# A nanobody against a loop-rich face of a HutD-family protein

A tryptophan on a surface loop marked one edge of this site on a HutD-family protein from Novosphingobium. Beside it ran a proline-rich loop and strands bearing arginines. The binder was a nanobody (VHH), and residues are numbered sequentially along each chain.

Target sequence: MEARTGIDDHGQAGACAIVRAAFLRPQPWVNGGGLTRVIVDRPDTLRLSLATISEAGPFSRIPGVARQFALVAGRVDLTGPQPPFPAVLDALAPPLAFAGEVPVDARPIGGPALALNLMVPLGAPPCRMWRQEGGFADSVVAVFACDPVEVDLAGQVIRLDAHDTLLVNAGSVALSGRCLLIGQ

Starting nanobody: QVQLVESGGGLVQAGDSLRLACAASGITISTYTIGWFRQAPGKEREYIARIYNGDGSTYYADSVKGRYTISRDNAKNTAYLQMNSLKPEDTANYYCAAFIFSDGPTRSDDNLYWGQGTQVTVSS

The two are predicted to dock like this:
């Protein structure tokens, strides 16, 4: 993980960190068909992870969190007990939100899928994940690059390779391309 | 039949300590992540501590960090929550849960169990 600390002005401290996907250690699932690369894990605030889903199976039912789930590559058929399920997601679909303890089954279609998972503890400040191509966004805490992009943070231009993440201290960003954003 | 049974709650004074126990039957707790949760009346359930299966690494919510310690005794098939320096705002019903912590799909449908809860009341 590469870290940068920026101070925009003498009264403000801005910290950002670049999480390079190439340096993340894949962790195989103990009982499942895939692997996880953890981007950030702050148990009181949020966990963001990049999952490779190779086989069908039920999601872990994780009490006490809200989940948001978005495809980065591939396709996944999701089934569950009530709306928003059933759903078929690809890399164009908006992120799907559901409670972490809801029983959800995932089936990758036509090969392994790559997904971005956001988990936020119930009781923590809520976070939202959304897709954005270019433009400006406020109150951003993370920028996940779907393609190679440049991110302008307070006049500092930061270059991300595909699947890299910029962690931001709740700031405003300008984007050059396709991203999944997390904000408060 | 899987059961998680909490015990060790009660009425104590601010500054006191309590140790909660979560005794498991029907599962082997070392193969599950064990979490402790609490819920005060009229409030949302709060995740407060967990101990991961395998290496036994732990996480704590900021509200309890430094005061609470989660542990397990695999021989007794029991998890514990040691609560020190208790405050009135710690008053809640405390629950343990056993679950598989994974970001993606698992191979088992039976991946979440809850205990019935034990009440902790901290008077000032």
């Amino acid at each position: 993980m590469e870290a940068r600390t920026g101070i925009d002005d003498h009264g403000q401290a801005g910290a950002c960190a670049i999480v390079r996907a190439a340096f993340l250690r894949p962790q195989p699932w103990v009982n499942g068909g895939g692997l996880t690369r953890v981007i950030v894990d702050r148990p009181d605030t949020l966990r963001l992870s990049l999952a490779t889903i190779s086989e069908a199976g039920p999601f872990s039912r994780i009490p006490g969190v809200a989940r948001q789930f978005a495809l980065v590559a591939g396709r996944v058929d999701l089934t569950g007990p009530q709306p928003p399920f059933p759903a078929v997601l690809d890399a164009l679909a908006p992120p799907l939100a559901f409670a972490g303890e809801v029983p959800v089954d995932a089936r990758p279609i036509g090969g392994p899928a790559l997904a971005l998972n956001l988990m936020v503890p119930l009781g923590a400040p809520p976070c939202r994940m959304w897709r954005q191509e270019g433009g400006f966004a406020d109150s951003v805490v993370a920028v996940f690059a779907c393609d190679p992009v440049e991110v302008d943070l307070a006049g500092q231009v930061i270059r991300l390779d595909a699947h890299d993440t910029l962690l931001v201290n709740a700031g405003s960003v300008a984007l050059s391309g396709r991203c999944l954003l997390i904000g408060q | 039949q899987v059961q998680l049974v909490e015990s060790g709650g009660g009425l104590v004074q601010a500054g006191d300590s309590l140790r909660l126990a979560c005794a498991a039957s029907g599962i082997t707790i070392s193969t599950y992540t064990i979490g402790w949760f609490r819920q005060a009346p009229g409030k949302e359930r709060e995740y407060i501590a967990r101990i991961y299966n395998g290496d036994g690494s732990t996480y704590y919510a900021d509200s309890v960090k430094g005061r609470y310690t989660i542990s397990r005794d695999n021989a007794k098939n029991t998890a514990y929550l040691q609560m020190n320096s208790l405050k009135p705002e710690d008053t809640a019903n405390y629950y343990c849960a056993a679950f598989i912590f994974s970001d993606g799909p698992t191979r088992s449908d039976d991946n979440l169990y809850w205990g019935q809860g034990t009440q902790v009341t901290v008077s000032s």

All structures and binding outcomes here were computational estimates, and none was measured.

The binder's CDR3 initially lay along target residues G57 to P63 and reached W29, while CDR2 met target P43. Each design was compared with the template, the best sequence up to that point.

## The flanks of CDR3

The first mutation, A97->M, replaced a binder alanine that only grazed target P63. Computed binding went down, and the starting sequence remained the template. No reliable pose emerged; there may have been too little room for methionine at the base of CDR3.

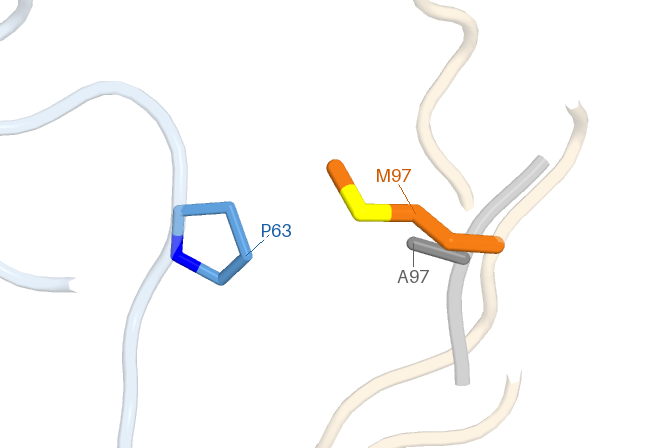
A97->M near target P63, with the old side chain in gray, the new one in orange and target residues in blue. In every panel, a dashed line is a polar contact in that particular model; a bond that most other predictions lack is treated as absent in the text.

R107->E reversed the charge of a binder residue that rested against target N31. Computed binding held about level, and the mutation was not kept. The glutamate touched target V30 instead, suggesting that charge mattered little at this edge.

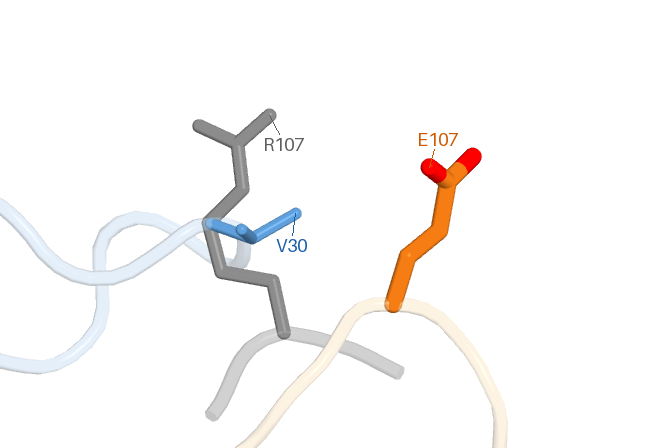
R107->E beside target V30, with the old binder laid onto the new pose.

## The middle of CDR3 and the strands

In Y59->P + D103->Y, binder Y59 had contacted target P43. Binder D103 had made a salt bridge with target R47, hydrogen bonds to T36 and S49, and a backbone hydrogen bond to R67. The pair sent computed binding down and was dropped. With no dependable pose, the cause stayed open: tyrosine could not supply the aspartate's charge, and proline may have distorted the binder's strand.

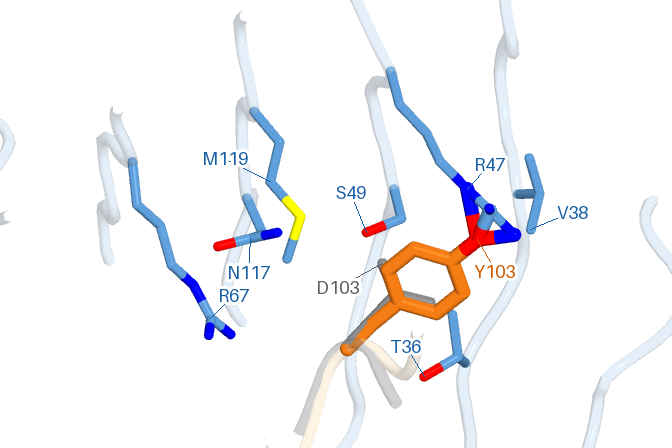
D103->Y among target residues including T36, R47, S49 and R67.

S102->H + D103->S altered the same aspartate and its neighbor, which had a backbone hydrogen bond to target S60. Computed binding fell sharply, leaving the template unchanged. The complex could not be placed with confidence. Losing the charge facing target R47 was a plausible cause, though the histidine could have contributed.

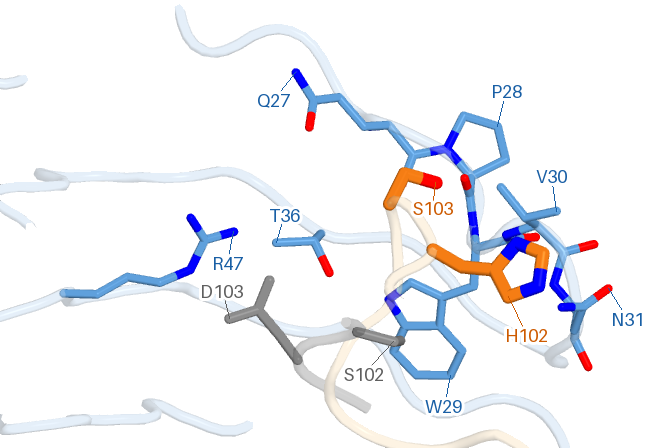
S102->H + D103->S laid onto the earlier pose, near target W29, V30, T36 and R47.

S102->E changed only the binder serine bonded to target S60. Computed binding went up, and this design became the template. The glutamate retained the backbone hydrogen bond and reached target V30. No salt bridge appeared, so its longer reach may have been what helped.

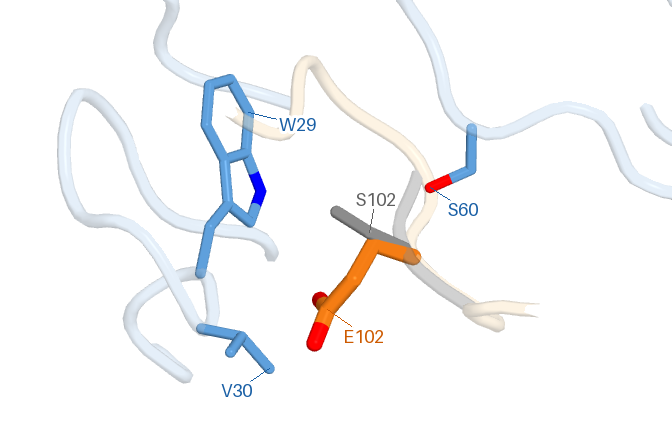
S102->E with target W29, V30 and S60.

## The aromatic patch

T58->A + P105->M combined a binder threonine lacking steady target contact with a proline set against target W29, G57 and F59. Computed binding rose, and both mutations were carried forward. Methionine lay against target W29, I53 and F59. Binder G104 gained a backbone-to-backbone hydrogen bond with target S60, while binder E102 and N111 lost their bonds to target S60 and R61, respectively. A flexible, nonpolar chain probably suited this patch, but neither mutation was tested alone.

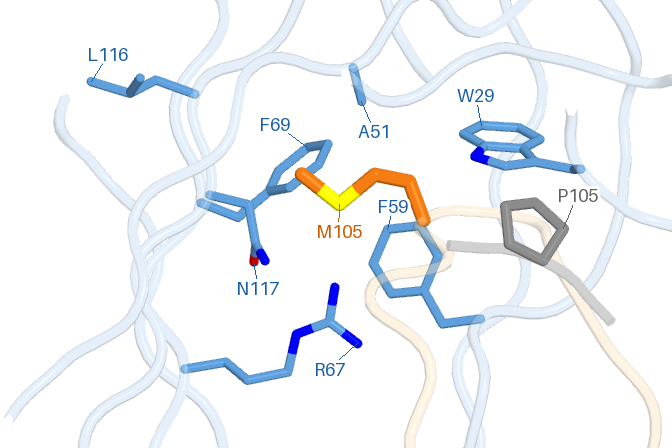
P105->M near target W29, F59 and R67, with the old binder laid onto the new pose.

R50->F + M105->Y replaced that methionine and a binder arginine hydrogen-bonded to the backbone of target P43. A steep drop in computed binding followed, and the template stood. No trustworthy pose was found. A rigid ring may have fitted the patch poorly, or the loss of the arginine may have been enough.

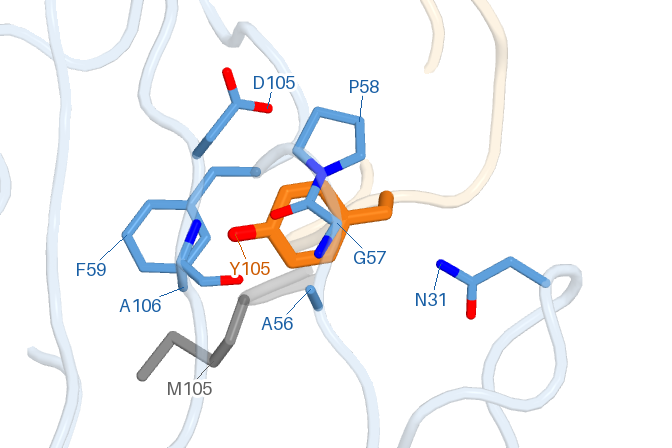
M105->Y laid onto the earlier pose, near target G57, P58, F59 and A106.

## Around target P43 and P63

Y59->I + F99->P removed binder rings that touched target P43 and target I62 and P63, respectively. Computed binding went down heavily, and neither mutation was kept. The modelled placement was unreliable, but proline would have both shrunk the nonpolar contact and constrained the CDR3 backbone.

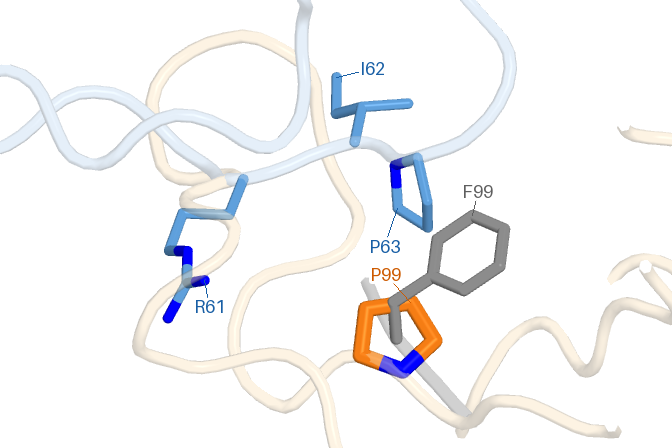
F99->P laid onto the earlier pose, beside target R61, I62 and P63.

R50->Y + D110->E changed the arginine bonded to target P43 and a binder aspartate that brushed target R61. The design was set aside after computed binding fell a long way. Tyrosine hydrogen-bonded to the backbone of target P63 instead, and the glutamate found no steady partner. Binder E102 and G104 gained backbone bonds to target S60, so added hydrogen bonds were no guarantee of a better prediction.

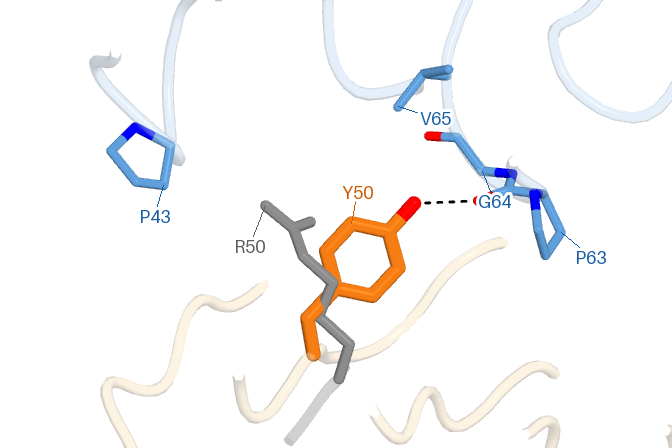
R50->Y with target P43, P63, G64 and V65.

In R50->W + F101->L, the same arginine changed along with a binder phenylalanine that leaned on target I62. Computed binding dropped markedly, and the template was retained. Tryptophan contacted target P43 and V65, leucine still met I62, and binder Y52 gained a hydrogen bond to target D41. These additions apparently did not offset losing the arginine, the phenylalanine ring or both.

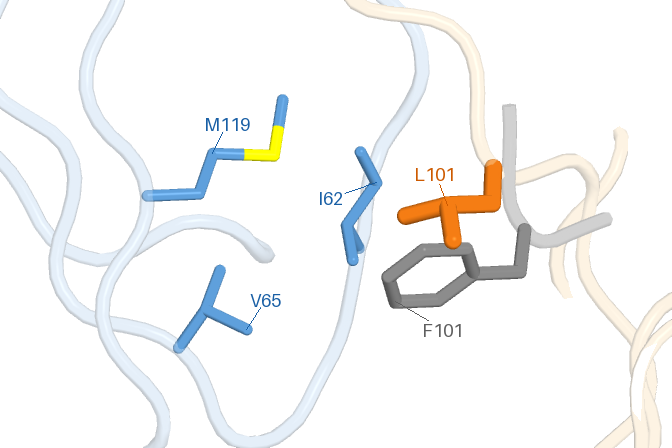
F101->L beside target I62, V65 and M119.

Y59->I + E102->I replaced the tyrosine at target P43 and the glutamate, by then in only light contact with target W29, V30, S60 and I62. Computed binding went down, so the pair was discarded. Binder I59 touched target P43 and D44, I102 made a backbone bond to target S60, and binder N111 met target R61. However, binder D103 lost its packing against target T36, and binder M105 lost target I53, hinting at a shift in CDR3.

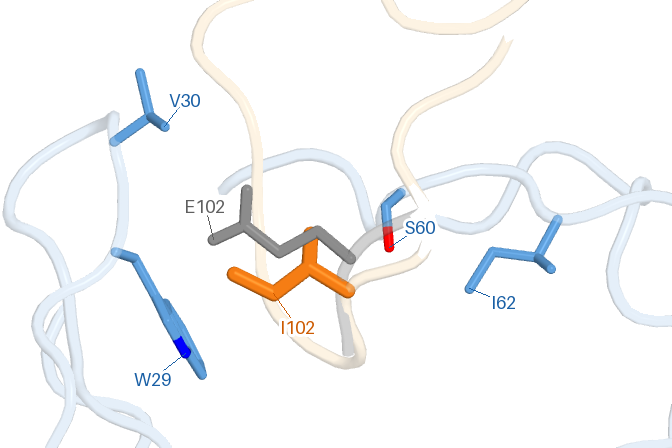
E102->I with target W29, V30, S60 and I62.

S57->G + F99->Y paired a binder serine without steady target contact with the ring against target I62 and P63. This time computed binding went up, giving a new template. Tyrosine kept those contacts, glycine made no steady ones, and binder G104 gained a further backbone bond to target S60. CDR3 may have seated better, though the credit could not be divided between the mutations.

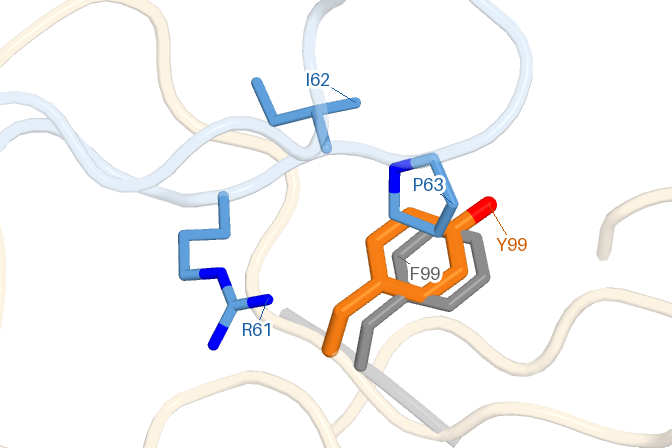
F99->Y beside target R61, I62 and P63.

## The CDR3 tip and CDR2

R50->Q + D103->N neutralized both binder residues. The arginine now only skimmed target P43 and P121, whereas the aspartate held its bonds to target R47, S49 and R67 and touched T36 and M119. Computed binding plunged, and the pair was rejected. No credible pose remained. Asparagine preserved shape but not charge, pointing to the salt bridge, although every design that replaced binder R50 had also fallen sharply.

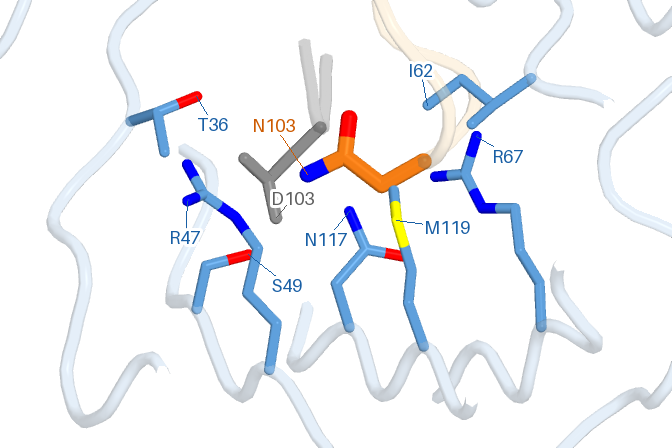
D103->N laid onto the earlier pose, among target T36, R47, S49, R67 and N117.

G104->Y put a ring on the binder glycine whose backbone bonded to target S60. Computed binding stayed about the same, and glycine was retained. Tyrosine lay against target W29 and F59, but the S60 bonds were no longer seen at this position, so gain and loss may have cancelled.

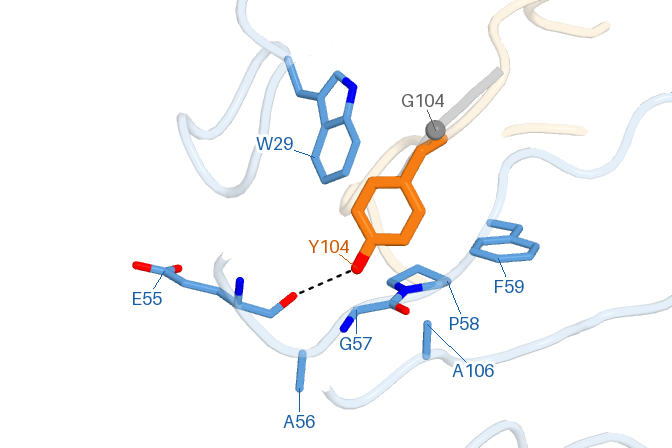
G104->Y near target W29, P58 and F59.

Y52->D replaced a binder tyrosine in faint contact with target P43. Computed binding climbed, and the mutation entered the template. The aspartate had no steady target contact, and binder D103 lost its contact with target M119. The contacts did not explain the gain.

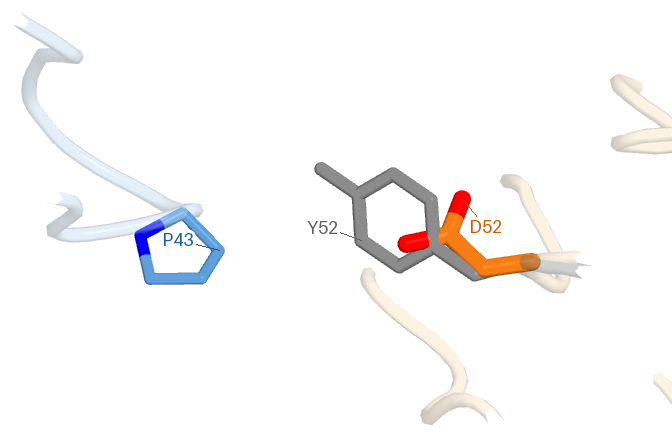
Y52->D near target P43.

Y99->T exchanged the binder ring against target I62 and P63 for a small, branched side chain. Computed binding went far down, and the tyrosine stayed. No convincing pose formed. This single mutation suggested that the position needed a ring's broad surface, consistent with the results for phenylalanine, tyrosine and proline.

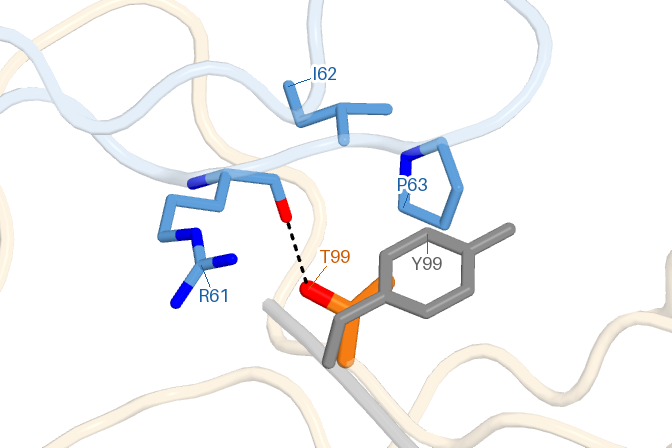
Y99->T beside target R61, I62 and P63.

## What the target favored

The best design carried Y52->D + S57->G + T58->A + F99->Y + S102->E + P105->M. Its computed binding was far above the start's, with a confidently predicted interface.

Final nanobody: QVQLVESGGGLVQAGDSLRLACAASGITISTYTIGWFRQAPGKEREYIARIDNGDGGAYYADSVKGRYTISRDNAKNTAYLQMNSLKPEDTANYYCAAYIFEDGMTRSDDNLYWGQGTQVTVSS

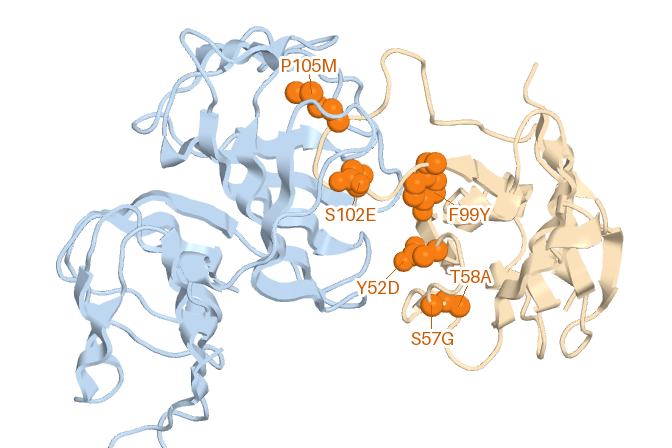
The final complex, with the target in pale blue, the binder in pale orange and side chains that differ from the start as orange spheres.

The predictions favored an aromatic ring at binder position 99 against target I62 and P63, with binder F37, F101, L112 and W114 completing the nonpolar cover. They favored aspartate at binder 103, paired with target R47 and bonded to S49, N117 and R67, and flexible methionine at 105 against target W29 and F59. Support for those last two came from paired mutations. Binder E102, G104 and T106 held target P58 and S60 through backbone hydrogen bonds, while binder R45, K65 and D110 formed salt bridges with target E101, D44 and R61, respectively.

Glutamate was preferred to serine at binder 102, and aspartate to tyrosine at 52, while 104 and 107 tolerated the changes tried. The predictions argued against methionine at binder 97 and a small side chain at 99. Less directly, they argued against removing the charge at 103 or replacing binder R50 or Y59.